Mutating a minibinder against a DUF3574 protein

The target is a DUF3574 domain-containing protein from Actinomycetes, or possibly one domain of it.

Target sequence: MLTRKTRSRIVASAAVLAVAAGTPQAYAALDGRPTPSSQAKSATVARGKPYINTRLYFGTGRPDGKPPVSDKQFLTFVDKHVTPKFPSGLTIQRGRGQWRDQDGRIGREGSYELSVLYPVSEARVHDADIEKIRSTYKRIFDQESVLRTDDNERADF

Starting minibinder: SSDLLDFDLDFLPYPDEDLSKEKQEELKKAFNEYSKVLSEDEMDEVFDIAKQFFLNLMDQGKKMSDENFRKLIDKMRKYVEEKRQ

A model of the two together, with the target as the first chain:
Amino acid sequence: MLTRKTRSRIVASAAVLAVAAGTPQAYAALDGRPTPSSQAKSATVARGKPYINTRLYFGTGRPDGKPPVSDKQFLTFVDKHVTPKFPSGLTIQRGRGQWRDQDGRIGREGSYELSVLYPVSEARVHDADIEKIRSTYKRIFDQESVLRTDDNERADF
Amino acid sequence: SSDLLDFDLDFLPYPDEDLSKEKQEELKKAFNEYSKVLSEDEMDEVFDIAKQFFLNLMDQGKKMSDENFRKLIDKMRKYVEEKRQ
């Protein structure tokens, strides 16, 4: 007998980017194309370099009455499989995931949000690292999914 | 997939310093031998035995000592022998 969360994904805290759009021209501005005035970009405060901020959300519930993933188990996983790939650092926050399954019941579990930043120029290599991290966590802890989000950010170290 | 017989140990949750190279190689060898006589489902049970053993040790604050490693090997071997009967 197995107990699976009917939703295979963990819903973590939302990151909301507010985009104010007042006219159709605002849509063209979101196109990312610089205007002629972008040549004065040295006059703006553009601190930092272009990075990607990848956030991973790890559920801790396990099937068949197994104990949830403990702090020791999670941190051992991070030490072994994450930190070596991102020596510039990472941040871990604890949270709670909740969802509604197909039966209408509310599922809950502790979760971890892990944030890593890396230069956009290294995105291809780190994409492979991150996908390996996601698959390895799923294998070790019997998870259906590990949520990934990517944001472009400027970062100064 | 094609690397099912390549028993990487990434699925085992152990601290790097807690499992010597010799123990790692012994586990890989054992899994390879078991895979010759067990079905895929039975191998999944052996993998689960190993995972739970490591996870339980970690929760108890215990290391993978020589004695605990022997217990793990014995537990897996007993499962394999029971399935071969």

Nothing here is measured in a lab: both the structures and the effects of the mutations are computed predictions.

We begin with P15K, in the binder's N-terminal loop, and it ranks lower than the starting sequence, our reference for now. P15 rests against the target's T76, whereas with lysine no reliable binding pose emerges. Proline stiffens a backbone, and this version of the loop may depend on that.

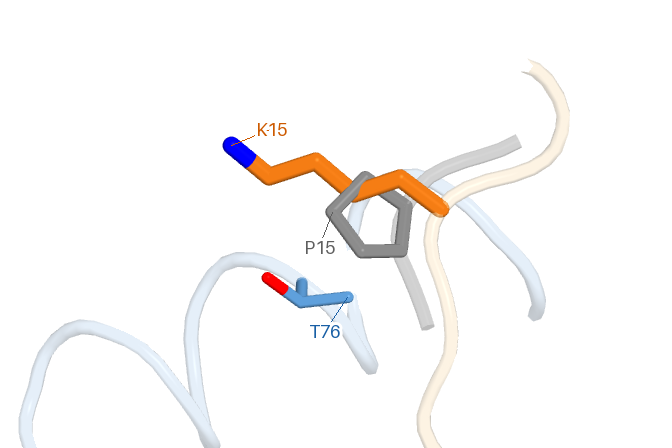
P15K beside the target's T76, with the old side chain in gray, the new one in orange and target residues in blue, as in all the close-ups. Throughout, dashed lines are the polar contacts of just the one model drawn; the discussion ignores those that don't recur across predictions.

Q52A, on the binder's second helix, leaves the ranking essentially unchanged. The glutamine only grazes the target's R62 and K66, and alanine makes no lasting contact, so there seems to be little to lose.

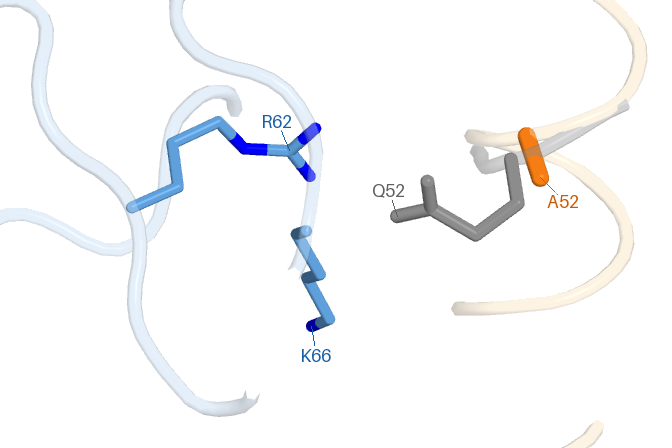
Q52A with the target's R62 and K66.

Back in the loop, F11I ranks level with the reference. Isoleucine leans on the target's R139 just as phenylalanine does, which suggests that an aromatic ring is unnecessary. Next door, the binder's D10 trades its salt bridge with the target's K132 for a backbone hydrogen bond to the target's H81.

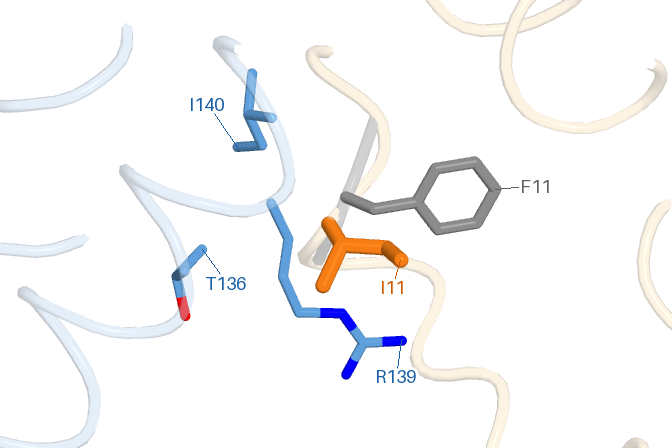
F11I with the target's T136, R139 and I140.

The next design combines D10M, F11T and P15F in the loop with Q52I on the helix, and is predicted to diminish binding sharply. It has no dependable pose. In the reference, the three loop residues touch the target's H81, K132, R139 and T76, so much of the loop's footing changes at once, and we cannot blame any one mutation.

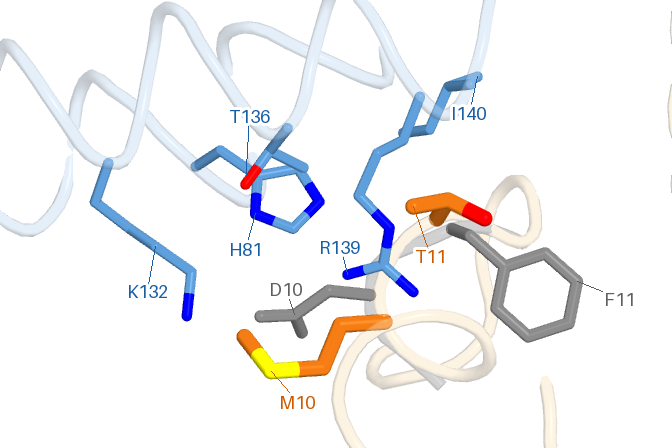
D10M and F11T, overlaid on the reference pose, with the target's H81, K132, T136, R139 and I140.

D10N in the loop, together with K51R, L55E and D59F on the second helix, ranks far lower, again without a credible pose. The binder's original K51 pairs with the target's D142, lies against I140 and hydrogen-bonds to the backbone of R139. The binder's L55 and D59 both meet the target's Q73, and D59 also hydrogen-bonds to its S70. Phenylalanine cannot make those side-chain bonds, though that is only one possible cause.

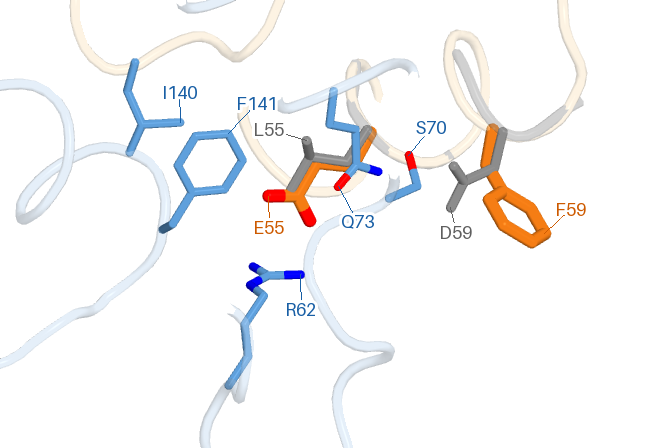
D59F and L55E, overlaid on the reference pose, with the target's R62, S70, Q73, I140 and F141.

With P13L, K51P, L55Q and D59L, the design ranks much lower and cannot be placed with confidence. The same three helix positions change, along with the loop proline that sits on the target's I140. Proline at binder position 51 removes a charge and may distort the helix, but its share of the loss is unknown.

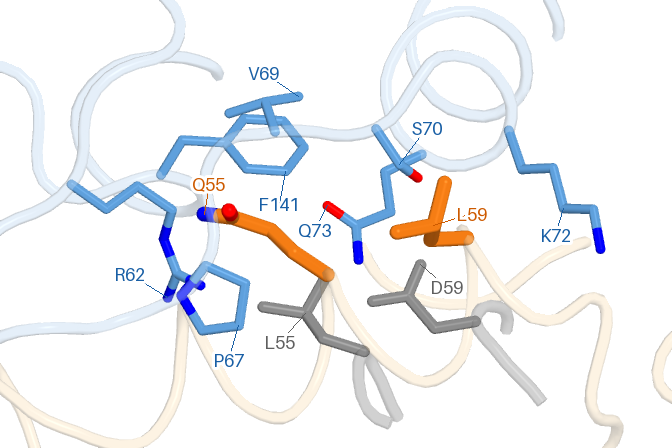
D59L and L55Q, overlaid on the reference pose, with the target's R62, P67, V69, S70, K72, Q73 and F141.

The loop mutation L12A is predicted to diminish binding. The leucine merely brushes the target's K80, yet the alanine design has no convincing pose. The contacts don't explain this, though the leucine might help shape the loop.

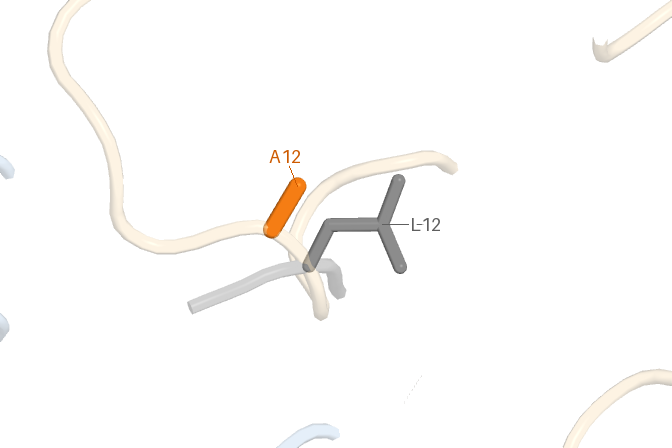
L12A, with no target residue near enough to draw.

Q52E, on the second helix, is predicted to boost binding and becomes the reference. Where glutamine hardly reaches the target's R62 and K66, glutamate forms salt bridges with both and lies against K66. Since alanine makes no difference here, the gain probably comes from the negative charge, which seems to outweigh having the target's acidic D142 nearby.

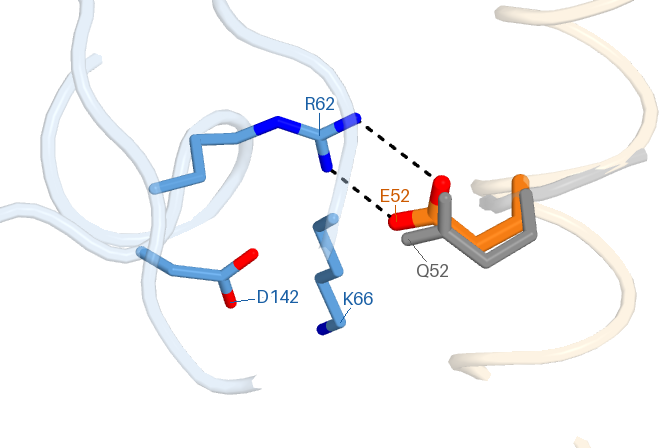
Q52E with the target's R62, K66 and D142.

Further along that helix, M58I ranks higher, so we carry it forward too. Methionine touches the target's Q73 and T76, and isoleucine keeps both while adding K72. The binder's D16 also settles against the target's K80. A branched, less flexible side chain may fit this face of the target's helix more snugly.

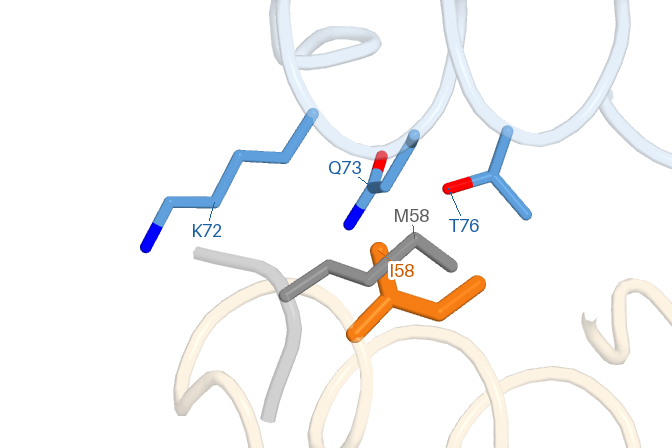
M58I with the target's K72, Q73 and T76.

D41L, earlier in the second helix, ranks far lower. The aspartate has no persistent contact with the target, but with leucine there is no trustworthy pose. The interface offers no explanation, and an effect on the binder's own structure is only a guess.

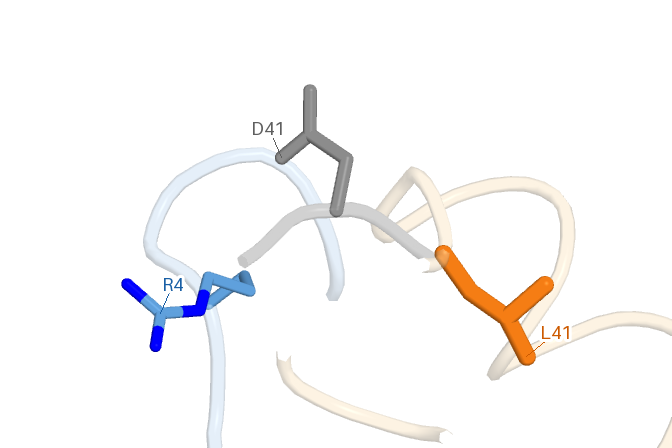
D41L, overlaid on the reference pose, with the target's R4.

For Y14D, in the loop, the design ranks lower. Tyrosine lies against the target's K80 and shares a backbone hydrogen bond with it. Aspartate keeps in touch and forms a salt bridge, but the hydrogen bond goes, and the binder's P15 leaves the target's T76. A new charge pair apparently does not make up for the support the tyrosine gives the loop.

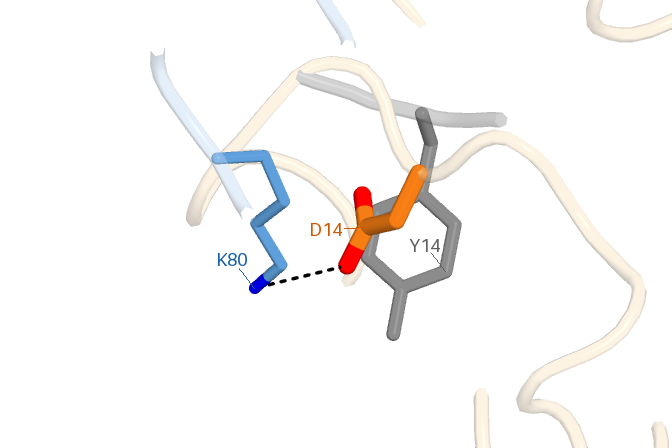
Y14D with the target's K80.

On the second helix, L55Y is predicted to diminish binding. Leucine nestles against the target's Q73 and F141, with a backbone hydrogen bond to Q73. Tyrosine loses that bond, but reaches the target's R62 and hydrogen-bonds to the backbone of I140. Meanwhile the binder's K51 comes off the target's I140, so the larger ring may be crowding the site.

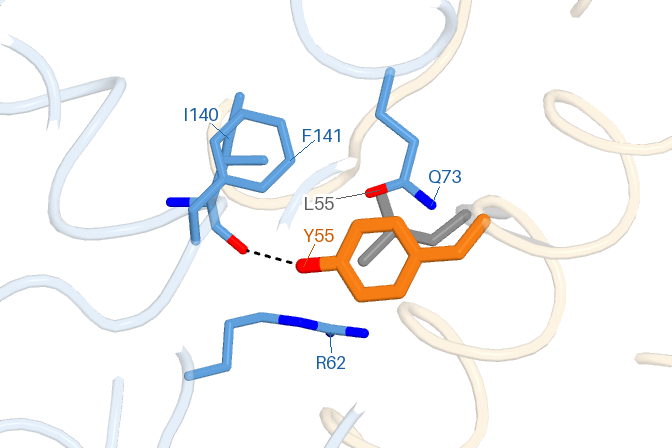
L55Y with the target's R62, Q73, I140 and F141.

Now take F11V, P15K, L19F and G61D, all in loops. Together they rank higher and give us a new reference, with a shifted pose. The binder's V11 still rests on the target's R139, K15 rests on the target's T76, and position 19 stays clear of the interface. Just past the second helix, where glycine scarcely meets the target's K72, aspartate makes a salt bridge with it. The binder's D10 gains contact with the target's H81 and loses its bridge to K132, while the binder's D16 stops resting on the target's K80.

The K72 bridge is a plausible source of the gain, but no design tests it alone. Notice also that P15K ranks lower by itself in the starting sequence, so its effect may depend on its surroundings.

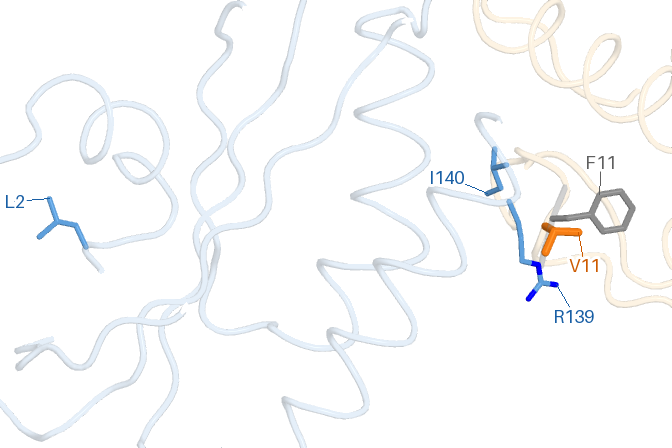
F11V with the target's L2, R139 and I140.

L55Y, made on this reference, ranks far lower. Tyrosine again reaches the target's R62 and the backbone of I140 at the cost of the hydrogen bond to Q73, and this time the binder shifts position. Seeing a loss in two backgrounds strengthens the inference that the site suits leucine's size better.

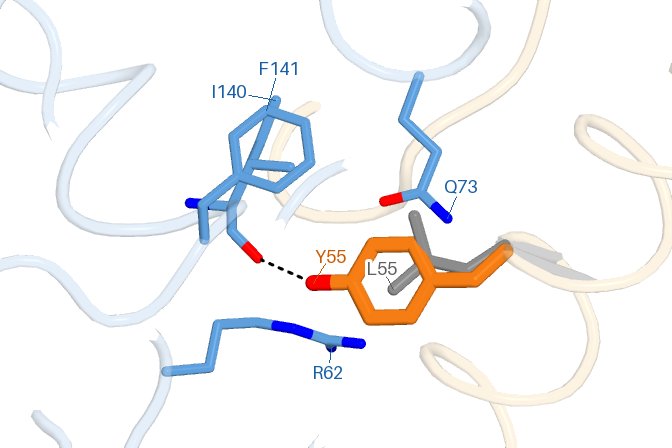
L55Y, with the old binder overlaid on the new pose, and the target's R62, Q73, I140 and F141.

A lower ranking follows from E52W, on the same helix. Tryptophan spreads over the target's R62, K66 and P67, but gives up glutamate's salt bridge to R62. The pose moves, and the binder's L55 loses both its hydrogen bond to the target's Q73 and its contact with F141. Charge seems to count for more than bulk here.

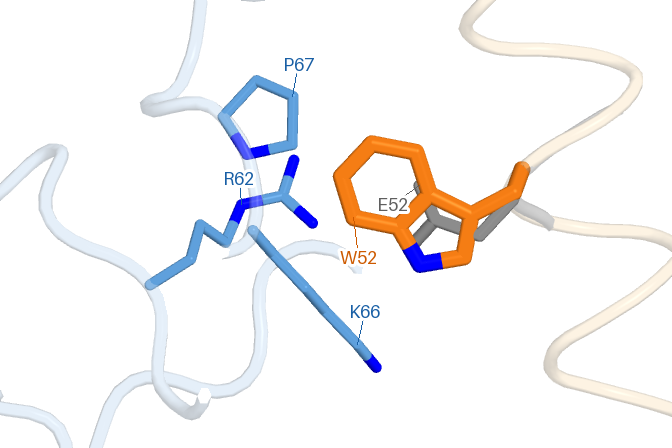
E52W, with the old binder overlaid on the new pose, and the target's R62, K66 and P67.

V11M, in the N-terminal loop, has no clear effect on predicted binding. Methionine keeps valine's contact with the target's R139 and extends to T136, while the pose shifts and the binder's D10 slips off the target's H81. This position appears to accept a range of hydrophobic shapes.

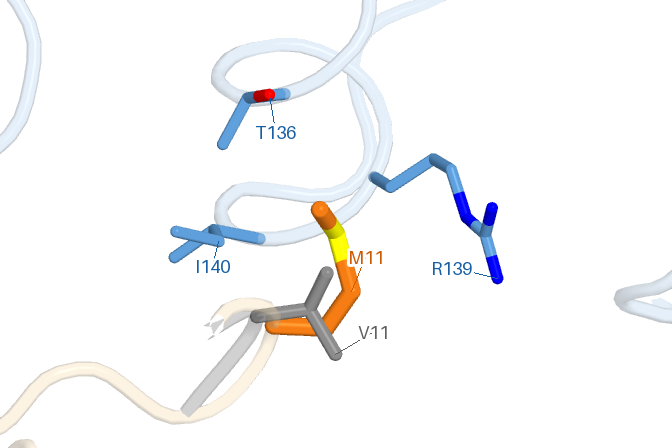
V11M, with the old binder overlaid on the new pose, and the target's T136, R139 and I140.

In the same loop, K15R ranks about the same as the reference. Both side chains are long and positive, and both rest on the target's T76, so the interface probably sees little difference.

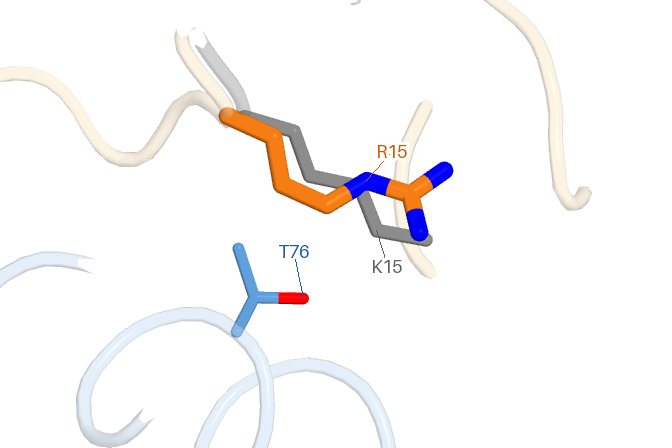
K15R with the target's T76.

The best design overall therefore carries F11V, P15K, L19F, Q52E, M58I and G61D. It ranks far higher than the start, and its interface is predicted with confidence.

Final minibinder: SSDLLDFDLDVLPYKDEDFSKEKQEELKKAFNEYSKVLSEDEMDEVFDIAKEFFLNLIDQDKKMSDENFRKLIDKMRKYVEEKRQ

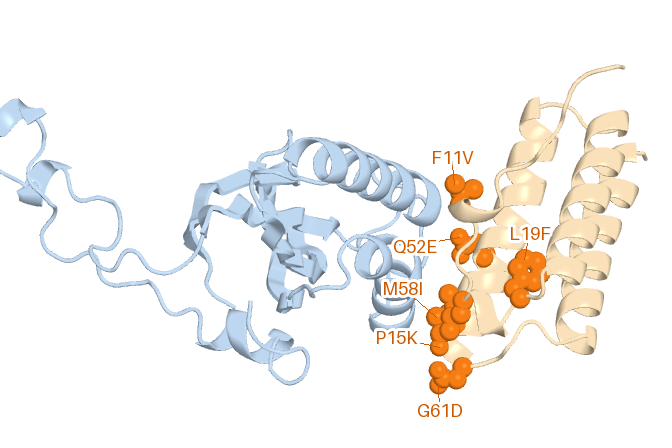
The final complex, with the target in pale blue, the binder in pale orange and the side chains that differ from the start as orange spheres.

So what does this target want? The predictions favor acidic groups facing its many basic residues. In the final model, binder D8 pairs with target R139, binder D10 and D16 with target K80, binder D48 with target K66, binder E52 with target R62, and binder D61 with target K72. Of these, the glutamate at position 52 has the most direct support. The binder's K51 answers the target's acidic D142, and the binder's D59 hydrogen-bonds to the target's S70 and Q73, although neither is tested alone.

Among those polar contacts, the predictions favor medium-sized aliphatic side chains on the binder's helix: leucine at 55 against the target's Q73 and F141, and isoleucine at 58 against its K72, Q73 and T76. In the binder's loop, P13 covers the target's I140, and tyrosine at 14 is preferred to aspartate against the target's K80. Position 11 takes any of several hydrophobic residues, and in the final background position 15 takes lysine or arginine.

The predictions argue against tryptophan at binder position 52, tyrosine at 55, and changing 51, 55 and 59 together. They also disfavor L12A and D41L, even though those binder residues have little or no contact with the target.